# Designing a minibinder against the UPF0310 protein CWM47_31960

The target is the UPF0310 protein CWM47_31960 from Cytophagaceae.

Target sequence: MAKTTKYFLISASRDHVLKGVEGGFVQAGHGRRDLVSKLSKGDWIVLYSAKDEYEGGKPLQKFTALGQVTDEEPYQPDAAENFKPYRRAVAFQEATETEIRPLLEQLYFMKNTKSWGLYLISGFRELSKADFDVIQAAMK

Starting minibinder sequence: LEEEMRRRIKKRNPDIEVEGIKAVPRDGDEYLLIAFVIDKGVYSIATIEGNEETGEILVDIVPYDEEIYERKKKLFRELIARQ

Folding the sequences together gives this model.
């Protein structure tokens, strides 16, 4: 590989995360190519779920999955002809769903715990390796 | 910082609507801004990471449909109000 391994945090409701785990994929921004194209083979992702369900769900506030990108380029599913989200293939690890709140003071990108929700509001961001390692260890 | 970044966004794209912008402090000279913007009917949340000392700025924009954007904007305003 010519590039350094990168680490990303992607937000999705738990129900959508579980579909991705079953199917071995990740989507971002409701299937946007440009977002998933930021991921390279070998990069790591962590899924954060503020809610358990996309529609009418309840607060969850947990890291719900993590895995490593296994493909070279984004792909689209060959199913539903009218909806073709862009995806990346992901090898998901066995992981324990883990509450974010106990980790806040250990996460470098969370400098102000009162404002921690603002750090996650966009739903897609790069993590430092140090922050990824904290989350991965907690999800063991 | 928020007023300056609002001006820069408007200068680069005069037609963009900025519905909210907030700086989230980081260590040292680094900063993070969250901006809720509308550009030609596209609702987006921009994450702006920068360094005041070096002047480097990285912008990442995530589009949403209007319903989700409005929910996130409401949450954004609630989180700011708790400051």

All structures here are computed, and the effects on binding are predictions that no experiment has tested.

## The binder's sheet and second helix

The first step changes L to N at position 32, in the binder's second strand, and predicted binding is weaker. Neither version can be placed reliably on the target, so no contact explains the difference. The starting sequence remains the parent, the best design so far and the one on which the next change is made.

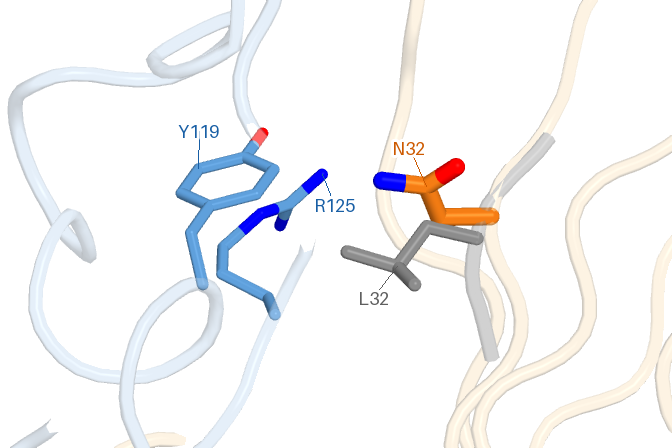
L to N at binder position 32, with the old side chain in gray, the new one in orange, and target Y119 and R125 in blue. In every panel, a dashed line is a polar contact in that particular model; a bond that most other predictions lack is treated as absent in the text.

The next step combines D to N at position 60 in the fourth strand, D to Y at position 65 in a loop, and R to H at position 71 in the second helix. Predicted affinity increases, and this variant becomes the parent. The binder now has a defined placement: its N60 forms a hydrogen bond with the backbone of target F124, and its Y65 lies against target R32, while H71 has no consistent partner. An amide suits exposed backbone, and an aromatic ring suits the flat end of an arginine, but this step cannot assign the gain to any single change.

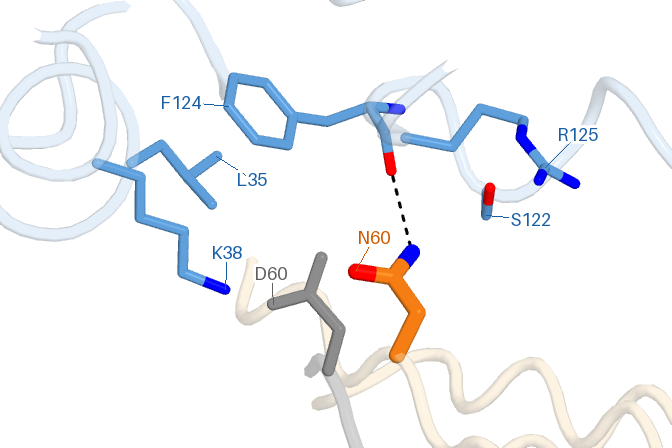
D to N at position 60, with target L35, K38, S122, F124 and R125.

Changing L to E at position 75, in the second helix, is predicted to stabilize the complex and is kept. The leucine rests against target I121, whereas the glutamate only grazes it. Reduced contact does not explain a gain, although a charged side chain may be better suited to a partly exposed position.

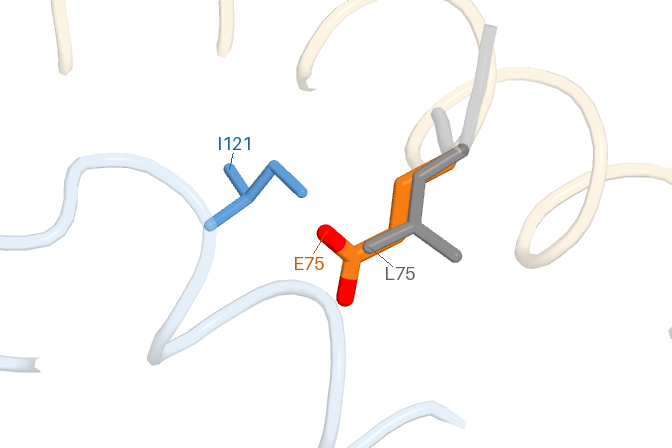
L to E at position 75, beside target I121.

With R to V at position 26, in the first strand, predicted binding is stronger, giving a new parent. The arginine merely brushes target Y108, F109, K111 and Y119, while the valine settles against K111. Elsewhere, binder L32 gains contact with target L118, and binder Q83 with target S115. Removing a positive charge beside a lysine plausibly lets this edge sit closer, and valine is well suited to a strand.

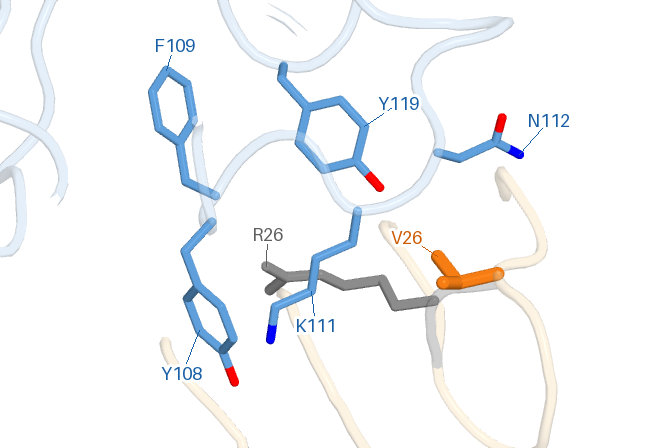
R to V at position 26, with target Y108, F109, K111, N112 and Y119.

## The helix facing target L118 and I121

A change from F to Y at position 76, in the second helix, sharply decreases predicted affinity and is discarded. The parent's phenylalanine sits against target L118 and I121, but with tyrosine the binder has no dependable placement. The only addition is a hydroxyl, which probably crowds this hydrophobic patch or is buried without a hydrogen-bond partner.

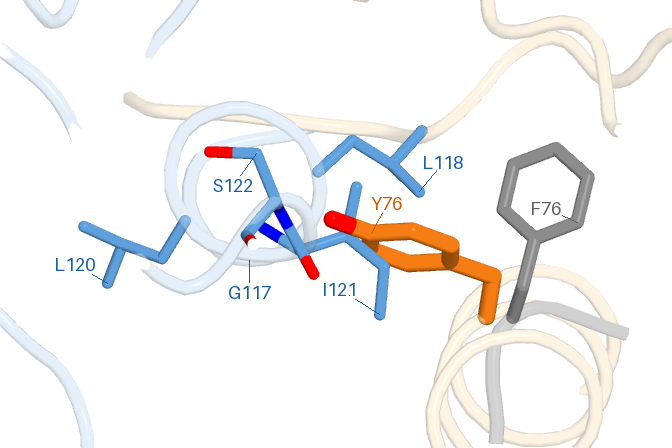
F to Y at position 76, overlaid on the parent's pose, with target G117, L118, L120, I121 and S122.

One helical turn along, I to V at position 80 leaves predicted binding essentially unchanged. The isoleucine has no lasting contact with the target, and the valine only skims target L118. Binder I45 gains contact with target I121, without evident benefit. Position 80 appears peripheral, and the parent keeps isoleucine.

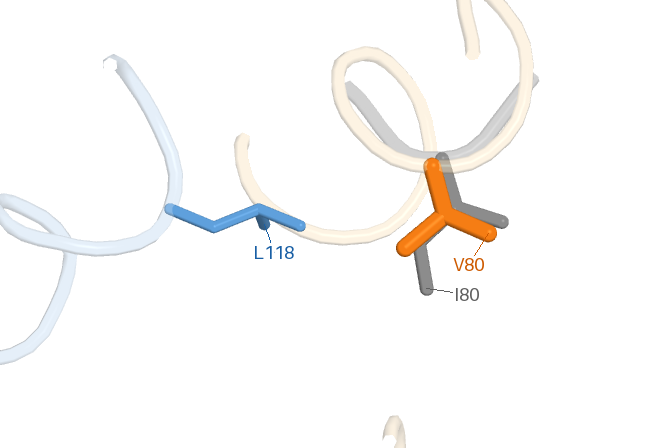
I to V at position 80, near target L118.

## The strands facing target Y119, F124 and R125

Reverting N to D at position 60 also makes little difference to predicted affinity, so N60 stays. In the parent, this asparagine forms hydrogen bonds with target S122 and the F124 backbone and leans on R125. The aspartate makes only glancing contact with target K38, F124 and R125. New interactions may compensate, as binder E49 forms a salt bridge with target K111 and binder H71 meets target Y54. The amide is evidently dispensable in this background, despite its hydrogen bonds.

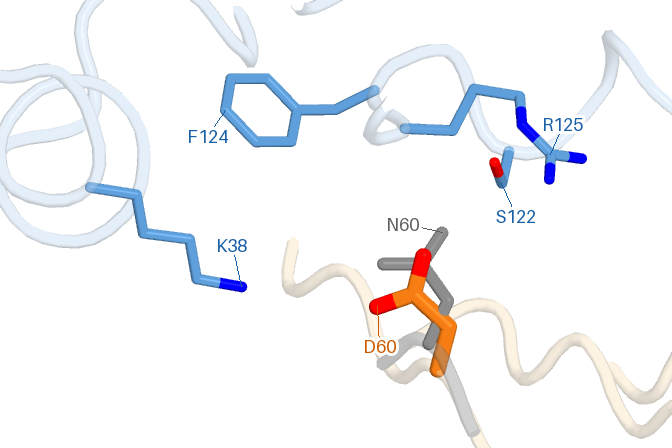
N to D at position 60, with target K38, S122, F124 and R125.

In the third strand, E to F at position 49 is predicted to destabilize the complex greatly and is not retained. The glutamate's salt bridge with target R125 gives way to ring packing against target Y119. Binder E75 gains contact with target I121, but binder L32 loses its contact with target L118. The added hydrophobic surface apparently cannot repay the lost charge pair and the disturbed packing.

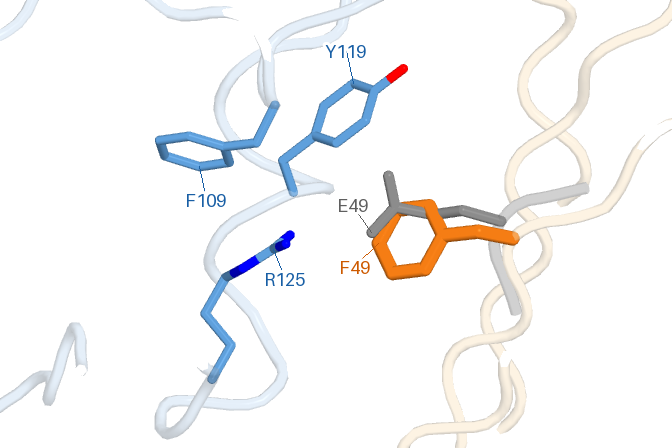
E to F at position 49, with target F109, Y119 and R125.

Predicted binding is far weaker with L to R at position 32, and the parent stands. Its leucine lies against target L118 and Y119, whereas the variant adopts no reliable binding arrangement. A long, positive side chain is probably a poor match for a nonpolar contact close to target K111 and R125.

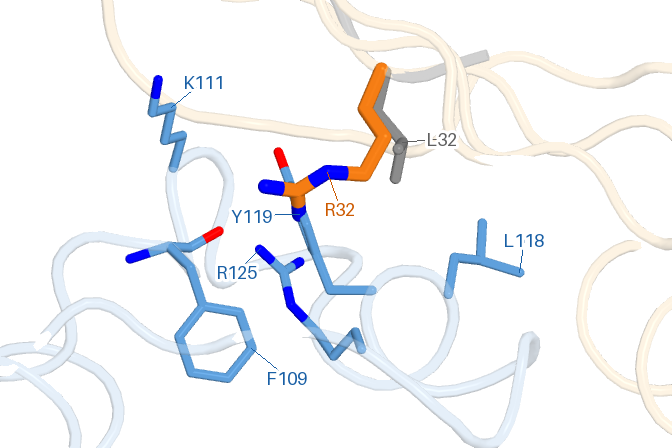
L to R at position 32, overlaid on the parent's pose, with target F109, K111, L118, Y119 and R125.

## From the fourth strand to the binder's tail

Changing I to V at position 68, in the second helix, increases predicted affinity, and the valine is carried forward. Both side chains rest against target H30, so the contacts offer no clear explanation. The smaller residue may simply fit more easily against this target loop.

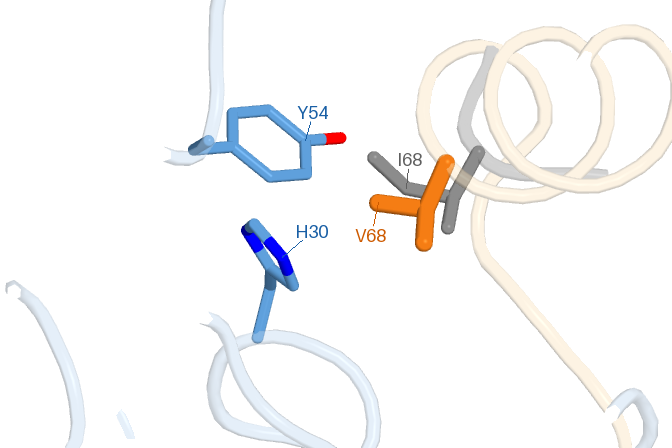
I to V at position 68, with target H30 and Y54.

The following step joins P to Q at position 63 in the fourth strand, F to L at position 76, and Q to H at position 83 at the C terminus. Together they weaken predicted binding, and none is kept. Binder Q63 preserves the backbone hydrogen bond to target R32 and adds a side-chain bond to it, but lacks the proline's packing against target R32 and L35. Binder L76 reaches target I121 but no longer L118, and H83 gives up the hydrogen bond and packing with target S115. Meanwhile binder K22 and V24 meet target L118, and binder I45 leaves target S122. Each change sacrifices some packing, so any of them could contribute to the loss.

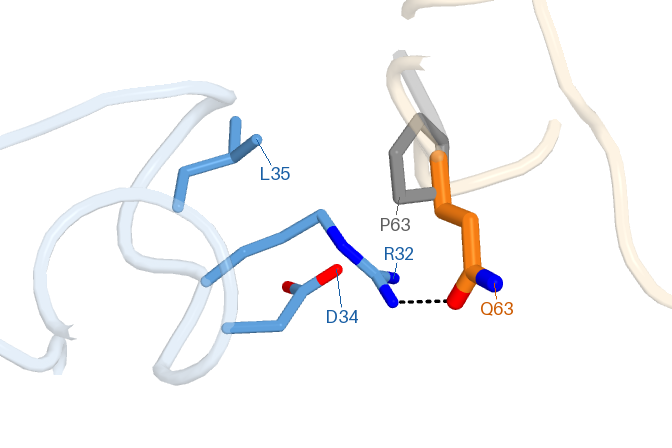
P to Q at position 63, with target R32, D34 and L35.

Predicted affinity holds steady with K to R at position 74, in the second helix. Neither side chain engages the target consistently, and the charge is preserved, which probably accounts for the neutral result. The parent retains lysine.

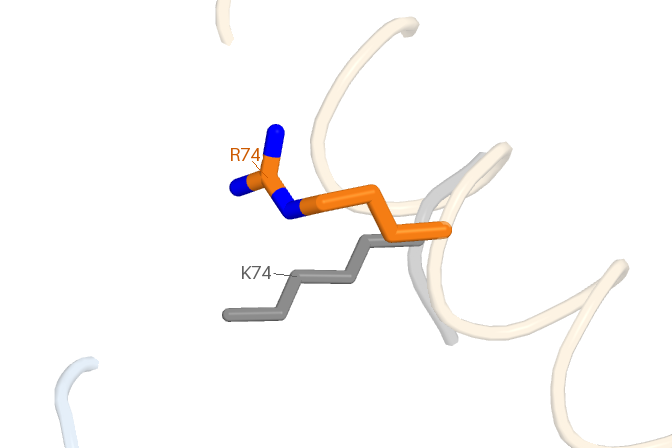
K to R at position 74, with no target residue near enough to be drawn.

Another step combines V to H at position 62 in the fourth strand, Y to N at position 65, and E to L at position 75. Predicted binding is much weaker, and the variant is set aside. In the parent, V62 nestles against target L35 and F124, Y65 lies on target R32, and E75 lightly contacts target K51 and I121. The variant cannot be positioned with confidence. A polar ring at a hydrophobic site, the loss of the tyrosine ring and the reversal of an earlier gain are all plausible causes that this step cannot separate.

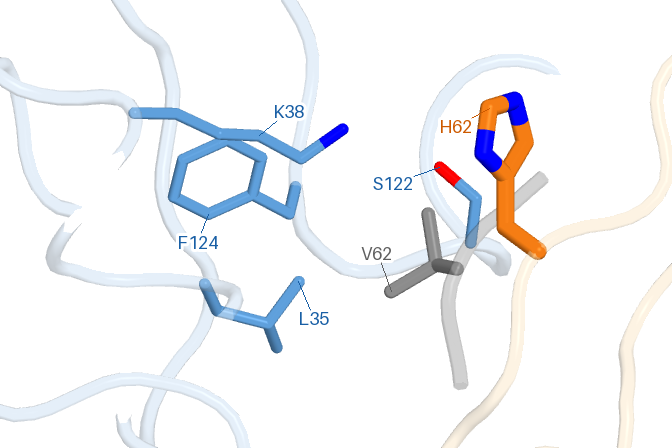
V to H at position 62, overlaid on the parent's pose, with target L35, K38, S122 and F124.

## The second and third strands

A change from E to A at position 30, in the second strand, has no appreciable effect on predicted binding and is not adopted. The glutamate only just reaches target K111, and the alanine has no regular partner. These opposite charges seem to contribute little when their contact is so slight.

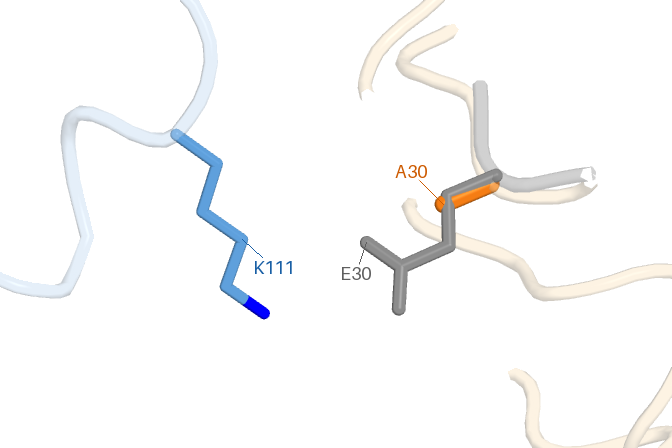
E to A at position 30, near target K111.

Changing L to W at position 32 causes a large decrease in predicted affinity, so leucine remains. The parent's fit against target L118 and Y119 gives way to an uncertain placement of the whole binder. Tryptophan is hydrophobic but probably too bulky. Together with the asparagine and arginine results, this suggests that the site needs both nonpolar character and moderate size.

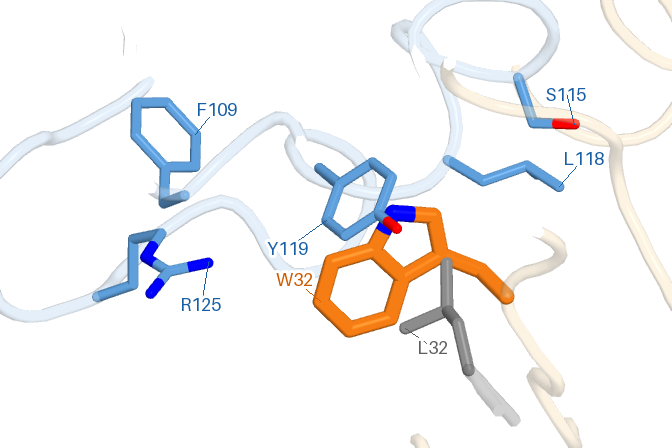
L to W at position 32, overlaid on the parent's pose, with target F109, S115, L118, Y119 and R125.

E to N at position 49 is predicted to destabilize the complex severely, and the parent is unchanged. The shorter, neutral asparagine cannot reproduce the salt bridge with target R125, and no convincing bound arrangement emerges. Since an aromatic and a polar replacement both fare poorly, the glutamate's charge, perhaps together with its reach, is likely what matters.

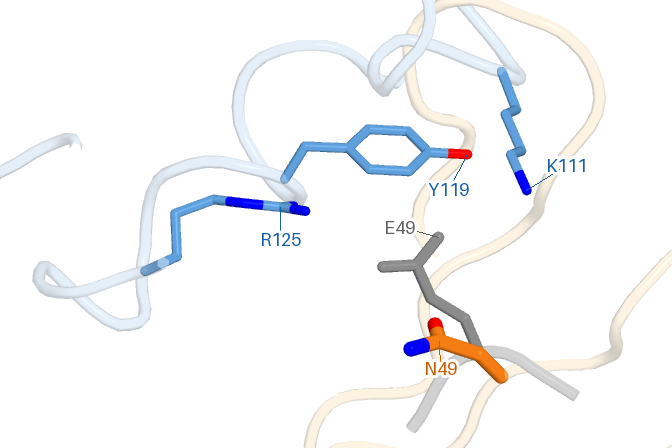
E to N at position 49, overlaid on the parent's pose, with target K111, Y119 and R125.

## The interface as a whole

The best design carries R to V at position 26, D to N at 60, D to Y at 65, I to V at 68, R to H at 71 and L to E at 75. Its predicted binding is far stronger than that of the starting sequence, and its interface is modeled with confidence.

Final sequence: LEEEMRRRIKKRNPDIEVEGIKAVPVDGDEYLLIAFVIDKGVYSIATIEGNEETGEILVNIVPYYEEVYEHKKKEFRELIARQ

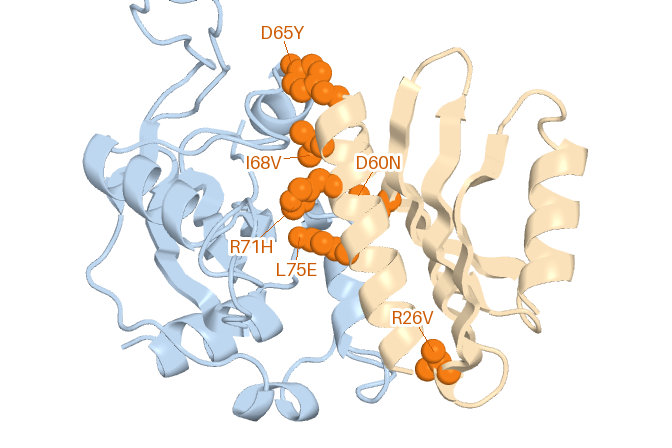
The final complex, with the target in pale blue, the binder in pale orange, and side chains that differ from the start as orange spheres.

The predictions favor a binder that covers target L118, Y119 and I121 with closely fitted nonpolar side chains. Leucine at binder position 32 and phenylalanine at 76 have the strongest support, while I34, F36 and L79 join this patch but are never varied. Binder V62 and P63 provide further nonpolar packing around target L35, with Y65 against target R32, although the evidence for these comes only from combined changes. Valine is favored at position 26, against target K111, and at 68, against target H30.

Among polar contacts, the clearest predicted preference is for glutamate at binder position 49, opposite target R125. Hydrogen bonds from binder N60, Y64, H71 and K72 to the target backbone, and from Q83 to target S115, add to the modeled interface, though position 60 also accepts aspartate. Glutamate is preferred to leucine at 75, and positions 30, 74 and 80 tolerate the changes tried. The predictions argue against a polar, charged or oversized residue at binder position 32, a hydroxyl on the ring at 76, and loss of the negative charge at 49.